# Substitutions in a minibinder against a bacterial cupin

The target was a putative cupin superfamily protein from bacteria.

Target sequence: MGPSYVVNVADATAFEHPLSGITIDFDRPGTHFDDTGINIQVLQPGQPSCKYHHESVQEDFLVLAGECLLLLDGEERPLRTWDFVHCEPGATHAFVGAGDGPCWLLQIGARRKGQTLAYPPSELAARYGAEGVQGPEPYADWPSEARPVAPPLPGQPMTN

Starting binder sequence: MRKRITRPLDDGRTLVIEQDDDDDGRVDVRVYLERDGEVDAVLAIIKMHNGRPIMHARFNPDGSPGSLTADTANRIVALVRD

This is the structural model for those sequences.
């Protein structure tokens, strides 16, 4: 575990993946969240948050800014700022950035001993580049290299 | 589950490699330098699934972005597991 701390998102670690956008992590060296995984993901229009998957634990999400598309149990639906999503254990999901600009998505995943994770095939997810490769390496078709970036905040001026 | 390896350096800093495993095959690895119990520099972040890196980023010693191949990321993780 580790001691309690406060970090502003502007000071958090962030890194940009070429296909899935920016992840803003709140973990610090020397700490580990035992009960939940928590991050913010920033998705440009068309970027999938992850490969389409389900976990044996609940996951919960909040759209902090912008718009995205939720893929959930074979259906797609648009989301807007302040929409909250509860995924029960076993619900298959992924998010895709949408609208005219980036989407900030707060993501909270439960962590439990013995939890499972699977990436089922999906024509819907394939349409958005979010279908996992079948077998033990669902991300084999994505690049693994990401780059550190300053965490972008909603409403901040764009660098020119 | 956390594993932690430290190595003191000649300049008064300590190299730290931390690994945190989830039960579903996901693993986070962080590589950083400490001085006097405080983080001085982050050198690499590696996220793994089923023994393969799925995302990794390297920082130069001055904190600027660097690069890290998937092969090198796997070698770093192998060091922590030993």
């Amino acid at each position: 575990m580790g001691p309690s701390y406060v970090v502003n998102v502007a000071d958090a670690t962030a890194f940009e993946h070429p296909l899935s956008g920016i992840t803003i992590d709140f973990d610090r060296p020397g700490t580990h969240f035992d009960d939940t995984g928590i991050n913010i993901q920033v998705l440009q229009p068309g970027q999938p948050s992850c490969k389409y998957h389900h976990e044996s634990v609940q996951e919960d999400f909040l759209v902090l800014a912008g718009e995205c598309l939720l893929l959930l149990d074979g259906e797609e639906r648009p989301l807007r700022t302040w929409d909250f999503v509860h995924c029960e254990p076993g619900a298959t999901h992924a998010f895709v950035g949408a609208g005219d600009g980036p989407c900030w998505l707060l993501q909270i995943g439960a962590r439990r001993k013995g939890q499972t994770l699977a990436y089922p095939p999906s024509e819907l997810a394939a349409r958005y580049g979010a279908e996992g490769v079948q077998g033990p390496e669902p991300y084999a078709d994505w690049p693994s290299e990401a780059r550190p970036v300053a965490p972008p905040l909603p409403g901040q001026p764009m660098t020119n | 589950m956390r594993k932690r390896i430290t190595r003191p350096l000649d300049d008064g800093r300590t190299l730290v490699i931390e690994q945190d495993d989830d039960d579903d095959g996901r693993v986070d690895v962080r590589v950083y330098l400490e001085r006097d119990g405080e983080v001085d520099a982050v050198l690499a972040i590696i996220k793994m699934h089923n023994g393969r890196p799925i995302m990794h980023a390297r920082f130069n010693p001055d904190g600027s972005p660097g690069s890290l191949t998937a092969d090198t990321a796997n070698r770093i993780v192998a060091l922590v597991r030993d």

All structures, and all judgments of whether binding rose, fell or held, were computed rather than measured.

## Mutant 1

The binder was changed from arginine 26 to tyrosine. This strand arginine had formed a salt bridge with target Glu55 and rested against Leu117. The substitution kept predicted affinity at about the starting level and was not retained. Tyrosine still met target Leu117 and hydrogen-bonded to Tyr119, perhaps offsetting the lost bridge.

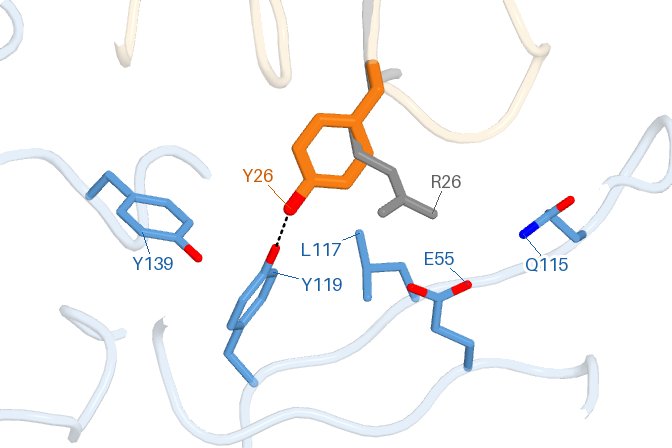
Arginine 26 (gray) to tyrosine (orange), with target residues including Glu55, Leu117 and Tyr119 in blue. These views use one predicted model apiece and draw its polar contacts as dashes; some don't hold up in repeat predictions, and the text doesn't count them.

## Mutant 2

Aspartate 10 to proline, in a loop without target contacts, accompanied arginine 52 to histidine, which replaced a salt-bridge partner of target Glu137. The pair made for a better predicted binder and became the working design. Histidine lay against Glu137 and hydrogen-bonded to it, while proline may have stiffened its loop. Neither could be credited alone.

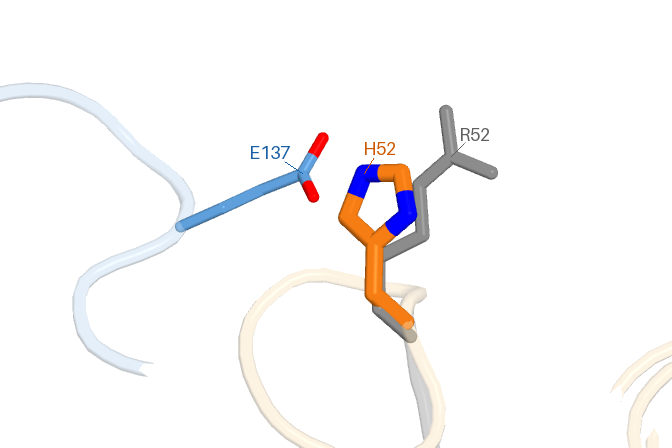
Arginine 52 to histidine, beside target Glu137.

## Mutant 3

Phenylalanine 59 to tryptophan altered a fifth-strand ring that had touched target Pro148. Of the working design and the mutant, the better predicted binder was by far the mutant, which was carried forward. Tryptophan kept that contact and reached target Thr13, suggesting that its larger ring covered this surface more fully.

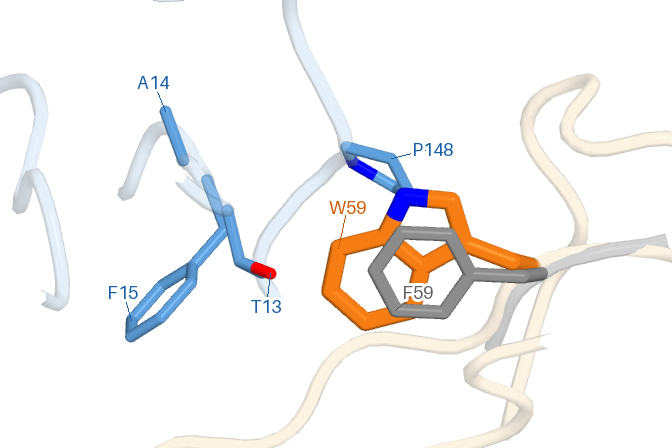
Phenylalanine 59 to tryptophan, with target Thr13, Phe15 and Pro148.

## Mutant 4

Glutamine 19 to alanine, aspartate 22 to tyrosine and threonine 72 to aspartate came together. Only the loop aspartate had approached the target, grazing His32, Arg111 and Gln115. The set raised predicted affinity, and all three joined the working design. Tyrosine settled against target His32 and Arg111, whose flat groups suit an aromatic partner, although its contribution was not isolated.

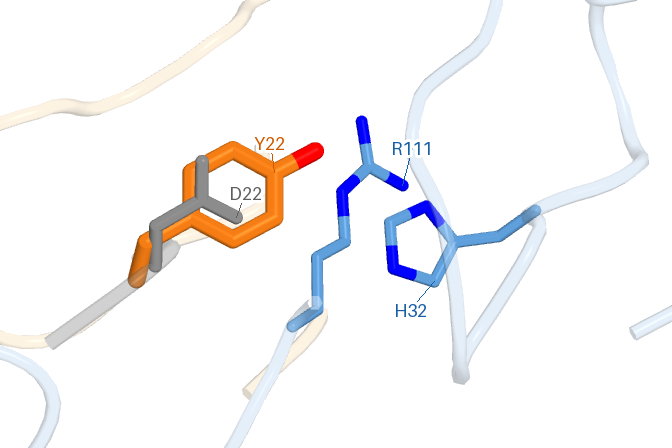
Aspartate 22 to tyrosine, with target His32 and Arg111.

## Mutant 5

Aspartate 21 to valine, at a noncontacting strand position, was paired with arginine 26 to glycine, opposite target Glu55 and Leu117. These made for a worse predicted binder and were dropped. Neither new residue engaged the target. Since tyrosine had served at position 26, lost packing or a more flexible strand seemed likelier causes than lost charge.

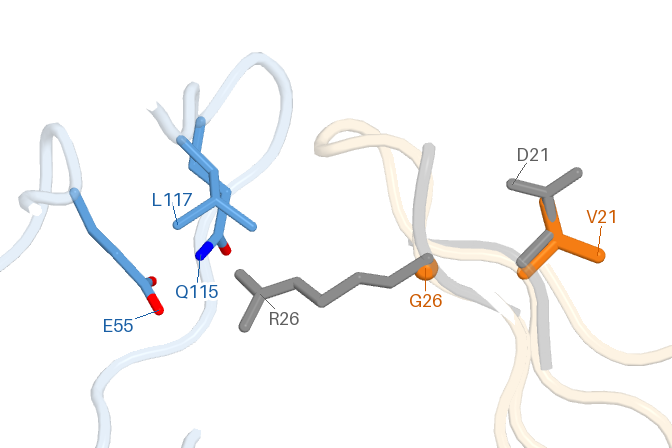
Arginine 26 to glycine and aspartate 21 to valine, with target Glu55, Gln115 and Leu117.

## Mutant 6

Histidine 56 to valine fell where the binder's fifth strand paired with the backbone of target Ser144 and Ala146. The histidine side chain had also hydrogen-bonded to Ser144 and lain against it and target Glu145. The working design remained the better predicted binder. Valine preserved only the backbone pairing, and binder Leu68 lost its bond to Glu145, implying that strand pairing alone was insufficient.

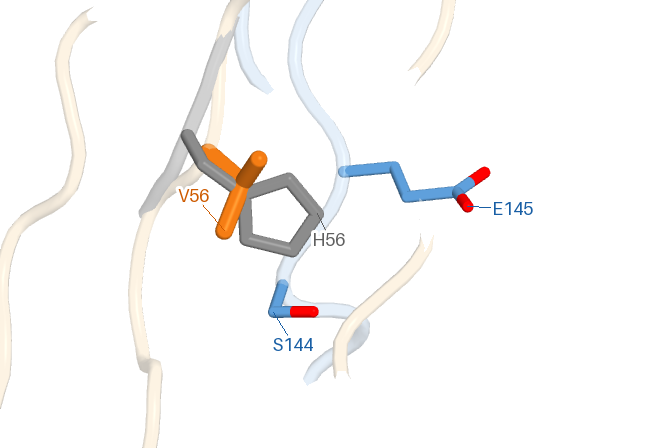
Histidine 56 to valine, with target Ser144 and Glu145.

## Mutant 7

Valine 39 to alanine and isoleucine 54 to valine shortened strand residues touching target Pro29 and Tyr139, respectively. Predicted affinity stayed near baseline, and the working design stood. Both contacts persisted, so smaller nonpolar groups apparently sufficed.

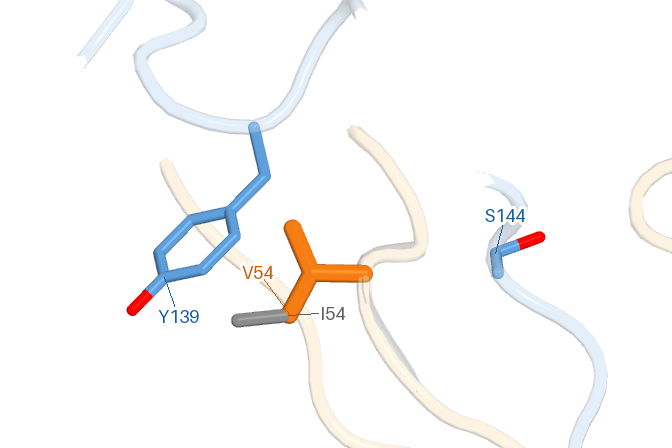
Isoleucine 54 to valine, with target Tyr139 and Ser144.

## Mutant 8

Leucine 68 to tyrosine changed a loop residue whose backbone had hydrogen-bonded to target Glu145. It made for a far worse predicted binder and was discarded. Tyrosine only brushed Glu145, possibly because accommodating the ring displaced the loop.

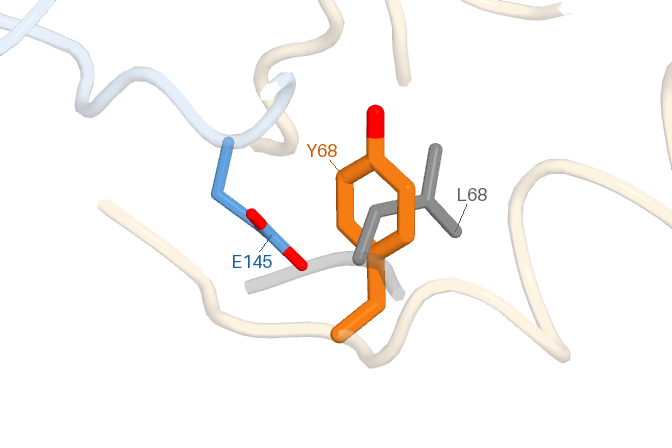
Leucine 68 to tyrosine, near target Glu145.

## Mutant 9

Histidine 56 to valine, opposite target Ser144 and Glu145, returned alongside alanine 57 to serine. The alanine had nestled against target Phe15 and Ala146. The working design was much the better predicted binder and was kept. Valine again made only backbone bonds, while serine retained Phe15 but lost Ala146. The drop exceeded that with valine alone, suggesting that a hydroxyl suited this nonpolar site poorly.

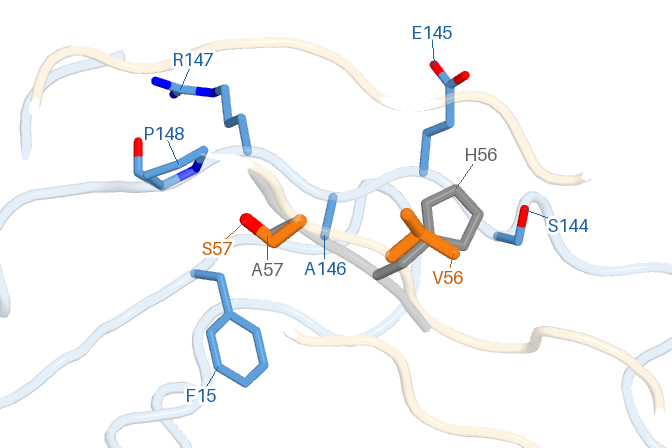
Histidine 56 to valine and alanine 57 to serine, with target Phe15, Ser144, Glu145 and Ala146.

## Mutant 10

Proline 53 to isoleucine and alanine 57 to tyrosine both altered the fifth strand. The proline had skimmed target Ser144, and the alanine had met Phe15 and Ala146. Computed affinity fell sharply, and neither was adopted. Tyrosine additionally reached target Arg147 and Pro148, but binder Ile45 left target Phe15, and binder Arg30 lost its bridge to target Asp25. The bulky ring may have pushed neighboring contacts apart, though removing proline could also have mattered.

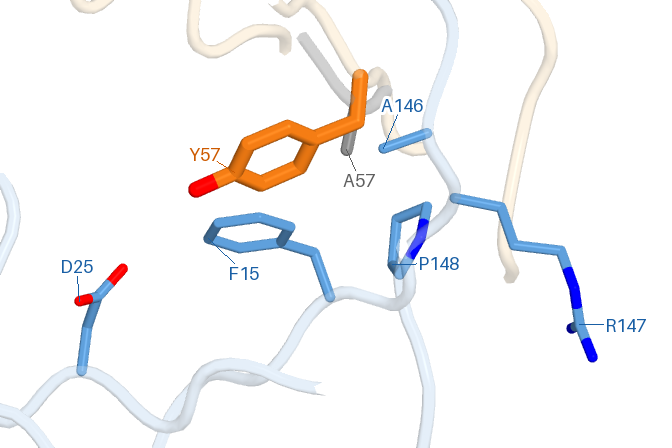
Alanine 57 to tyrosine, with target Phe15, Asp25 and Ala146 through Pro148.

## Mutant 11

Arginine 2 to glutamate, asparagine 50 to leucine and proline 65 to serine were combined. Arginine and asparagine had hydrogen-bonded to the target backbone at Thr31 and Pro136, respectively, and proline had touched target Pro148. The trio made for a much worse modelled binder and was set aside. Serine kept its contact, but both hydrogen bonds vanished, plausibly because glutamate and leucine side chains lack donors.

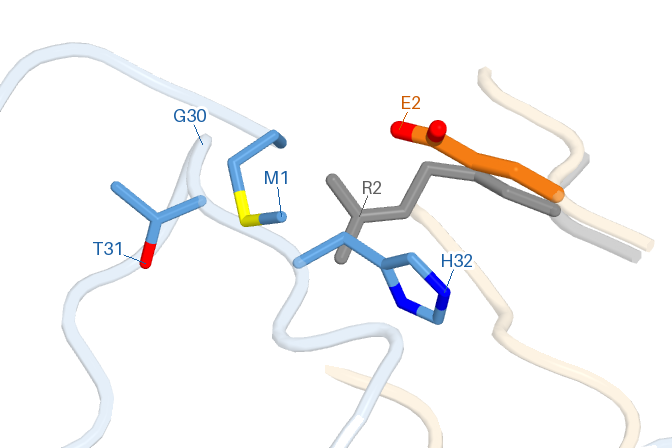
Arginine 2 to glutamate, with target Gly30, Thr31 and His32.

## Mutant 12

Asparagine 50 to serine and leucine 68 to valine shortened loop residues hydrogen-bonded to target Pro136 and Glu145, respectively. The working design remained the better predicted binder by a wide margin. Both bonds gave way to glancing contacts. Serine was probably too short to reach, and valine may have reshaped its loop.

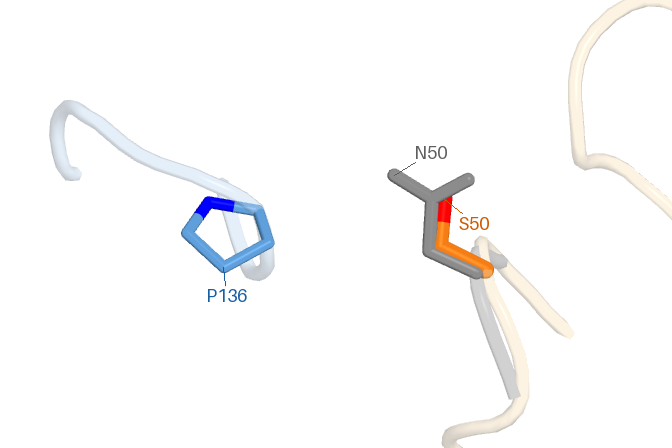
Asparagine 50 to serine, near target Pro136.

## Mutant 13

This mutant carried aspartate 20 to histidine, histidine 49 to serine and tryptophan 59 to histidine. On the target, the first position had hydrogen-bonded to His32, the second had touched Tyr119 and Pro138, and the third had covered Thr13, Phe15 and Pro148. Predicted affinity dropped steeply, and the set was rejected. Binder His20 touched His32 without the bond, Ser49 lost contact, and His59 kept only Pro148, so the cost may have been shared.

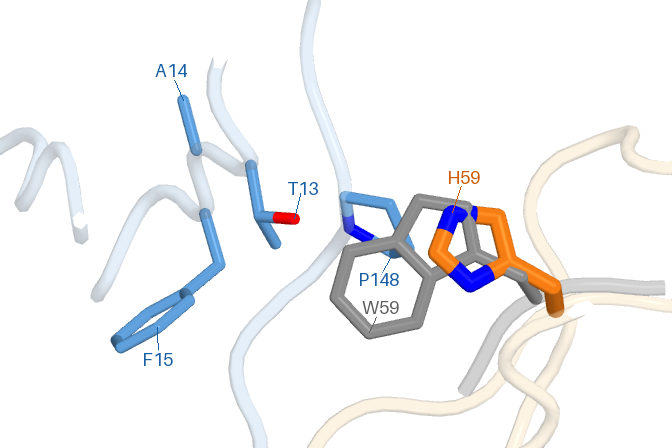
Tryptophan 59 to histidine, with target Thr13, Phe15 and Pro148.

## Mutant 14

Isoleucine 54 to leucine, against target Tyr139, accompanied glycine 66 to glutamate, in a loop grazing target Pro148. They made for a far worse predicted binder and were not kept. Leucine still met Tyr139, while glutamate found no lasting partner. These local contacts did not explain so large a loss; the loop may have needed glycine's flexibility.

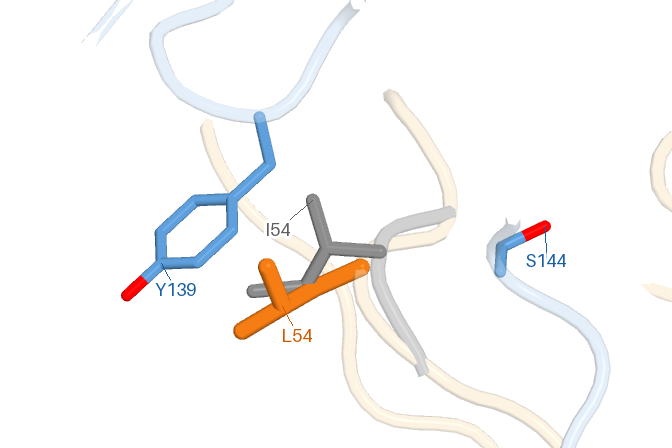
Isoleucine 54 to leucine, with target Tyr139 and Ser144.

## Mutant 15

Proline 65 to isoleucine replaced a loop residue resting on target Pro148. Of the two designs, the better predicted binder was the working design, which was retained. Isoleucine preserved the contact, but binder Arg30 lost its bridge to target Asp25. Proline's value may have lain in shaping the loop.

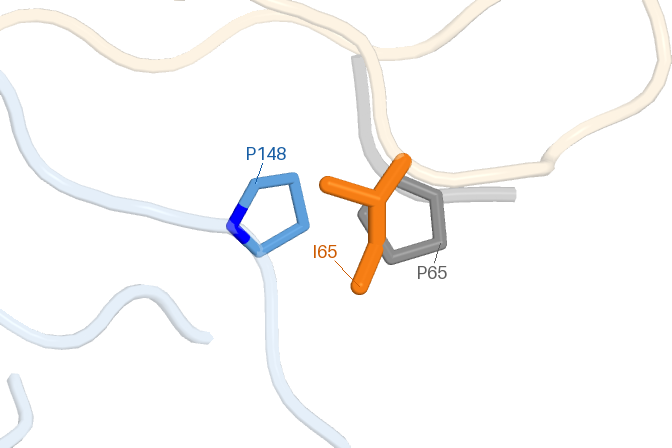
Proline 65 to isoleucine, beside target Pro148.

## What the predictions favored

The best design was mutant 4, predicted to bind far better than the start. It carried Pro10, Ala19, Tyr22, His52, Trp59 and Asp72.

Final binder sequence: MRKRITRPLPDGRTLVIEADDYDDGRVDVRVYLERDGEVDAVLAIIKMHNGHPIMHARWNPDGSPGSLTADDANRIVALVRD

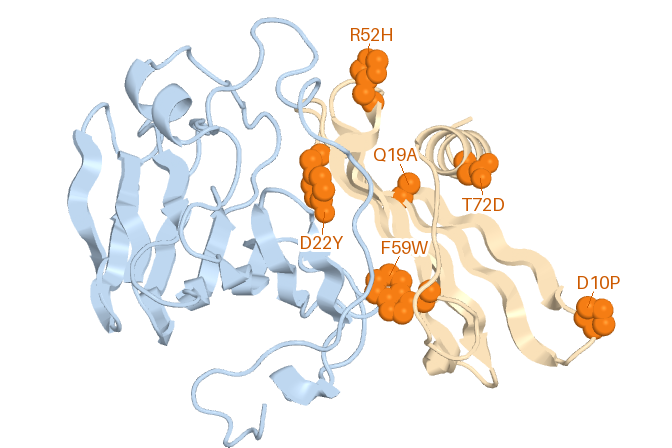
The final complex, with the target pale blue, the binder pale orange and substituted side chains as orange spheres.

The predictions favored a binder strand paired with target Ser144 and Ala146, bearing a hydrogen-bonding histidine at 56, a small nonpolar residue at 57 and a large aromatic at 59. Tryptophan 59 gave the only gain traced to a single substitution. Less directly, combined substitutions pointed to hydrogen-bond donors at binder positions 2 and 50 and to rings at 22, 49 and 52. Binder position 26 accepted either arginine or tyrosine against target Leu117, while 39 and 54 tolerated smaller nonpolar residues.

The predictions disfavored valine at 56 and the mutants carrying glycine at 26 or a polar or bulky residue at 57. They also argued for leaving the binder's Pro65, Gly66 and Leu68 alone, since every mutant that altered this loop was expected to bind more weakly.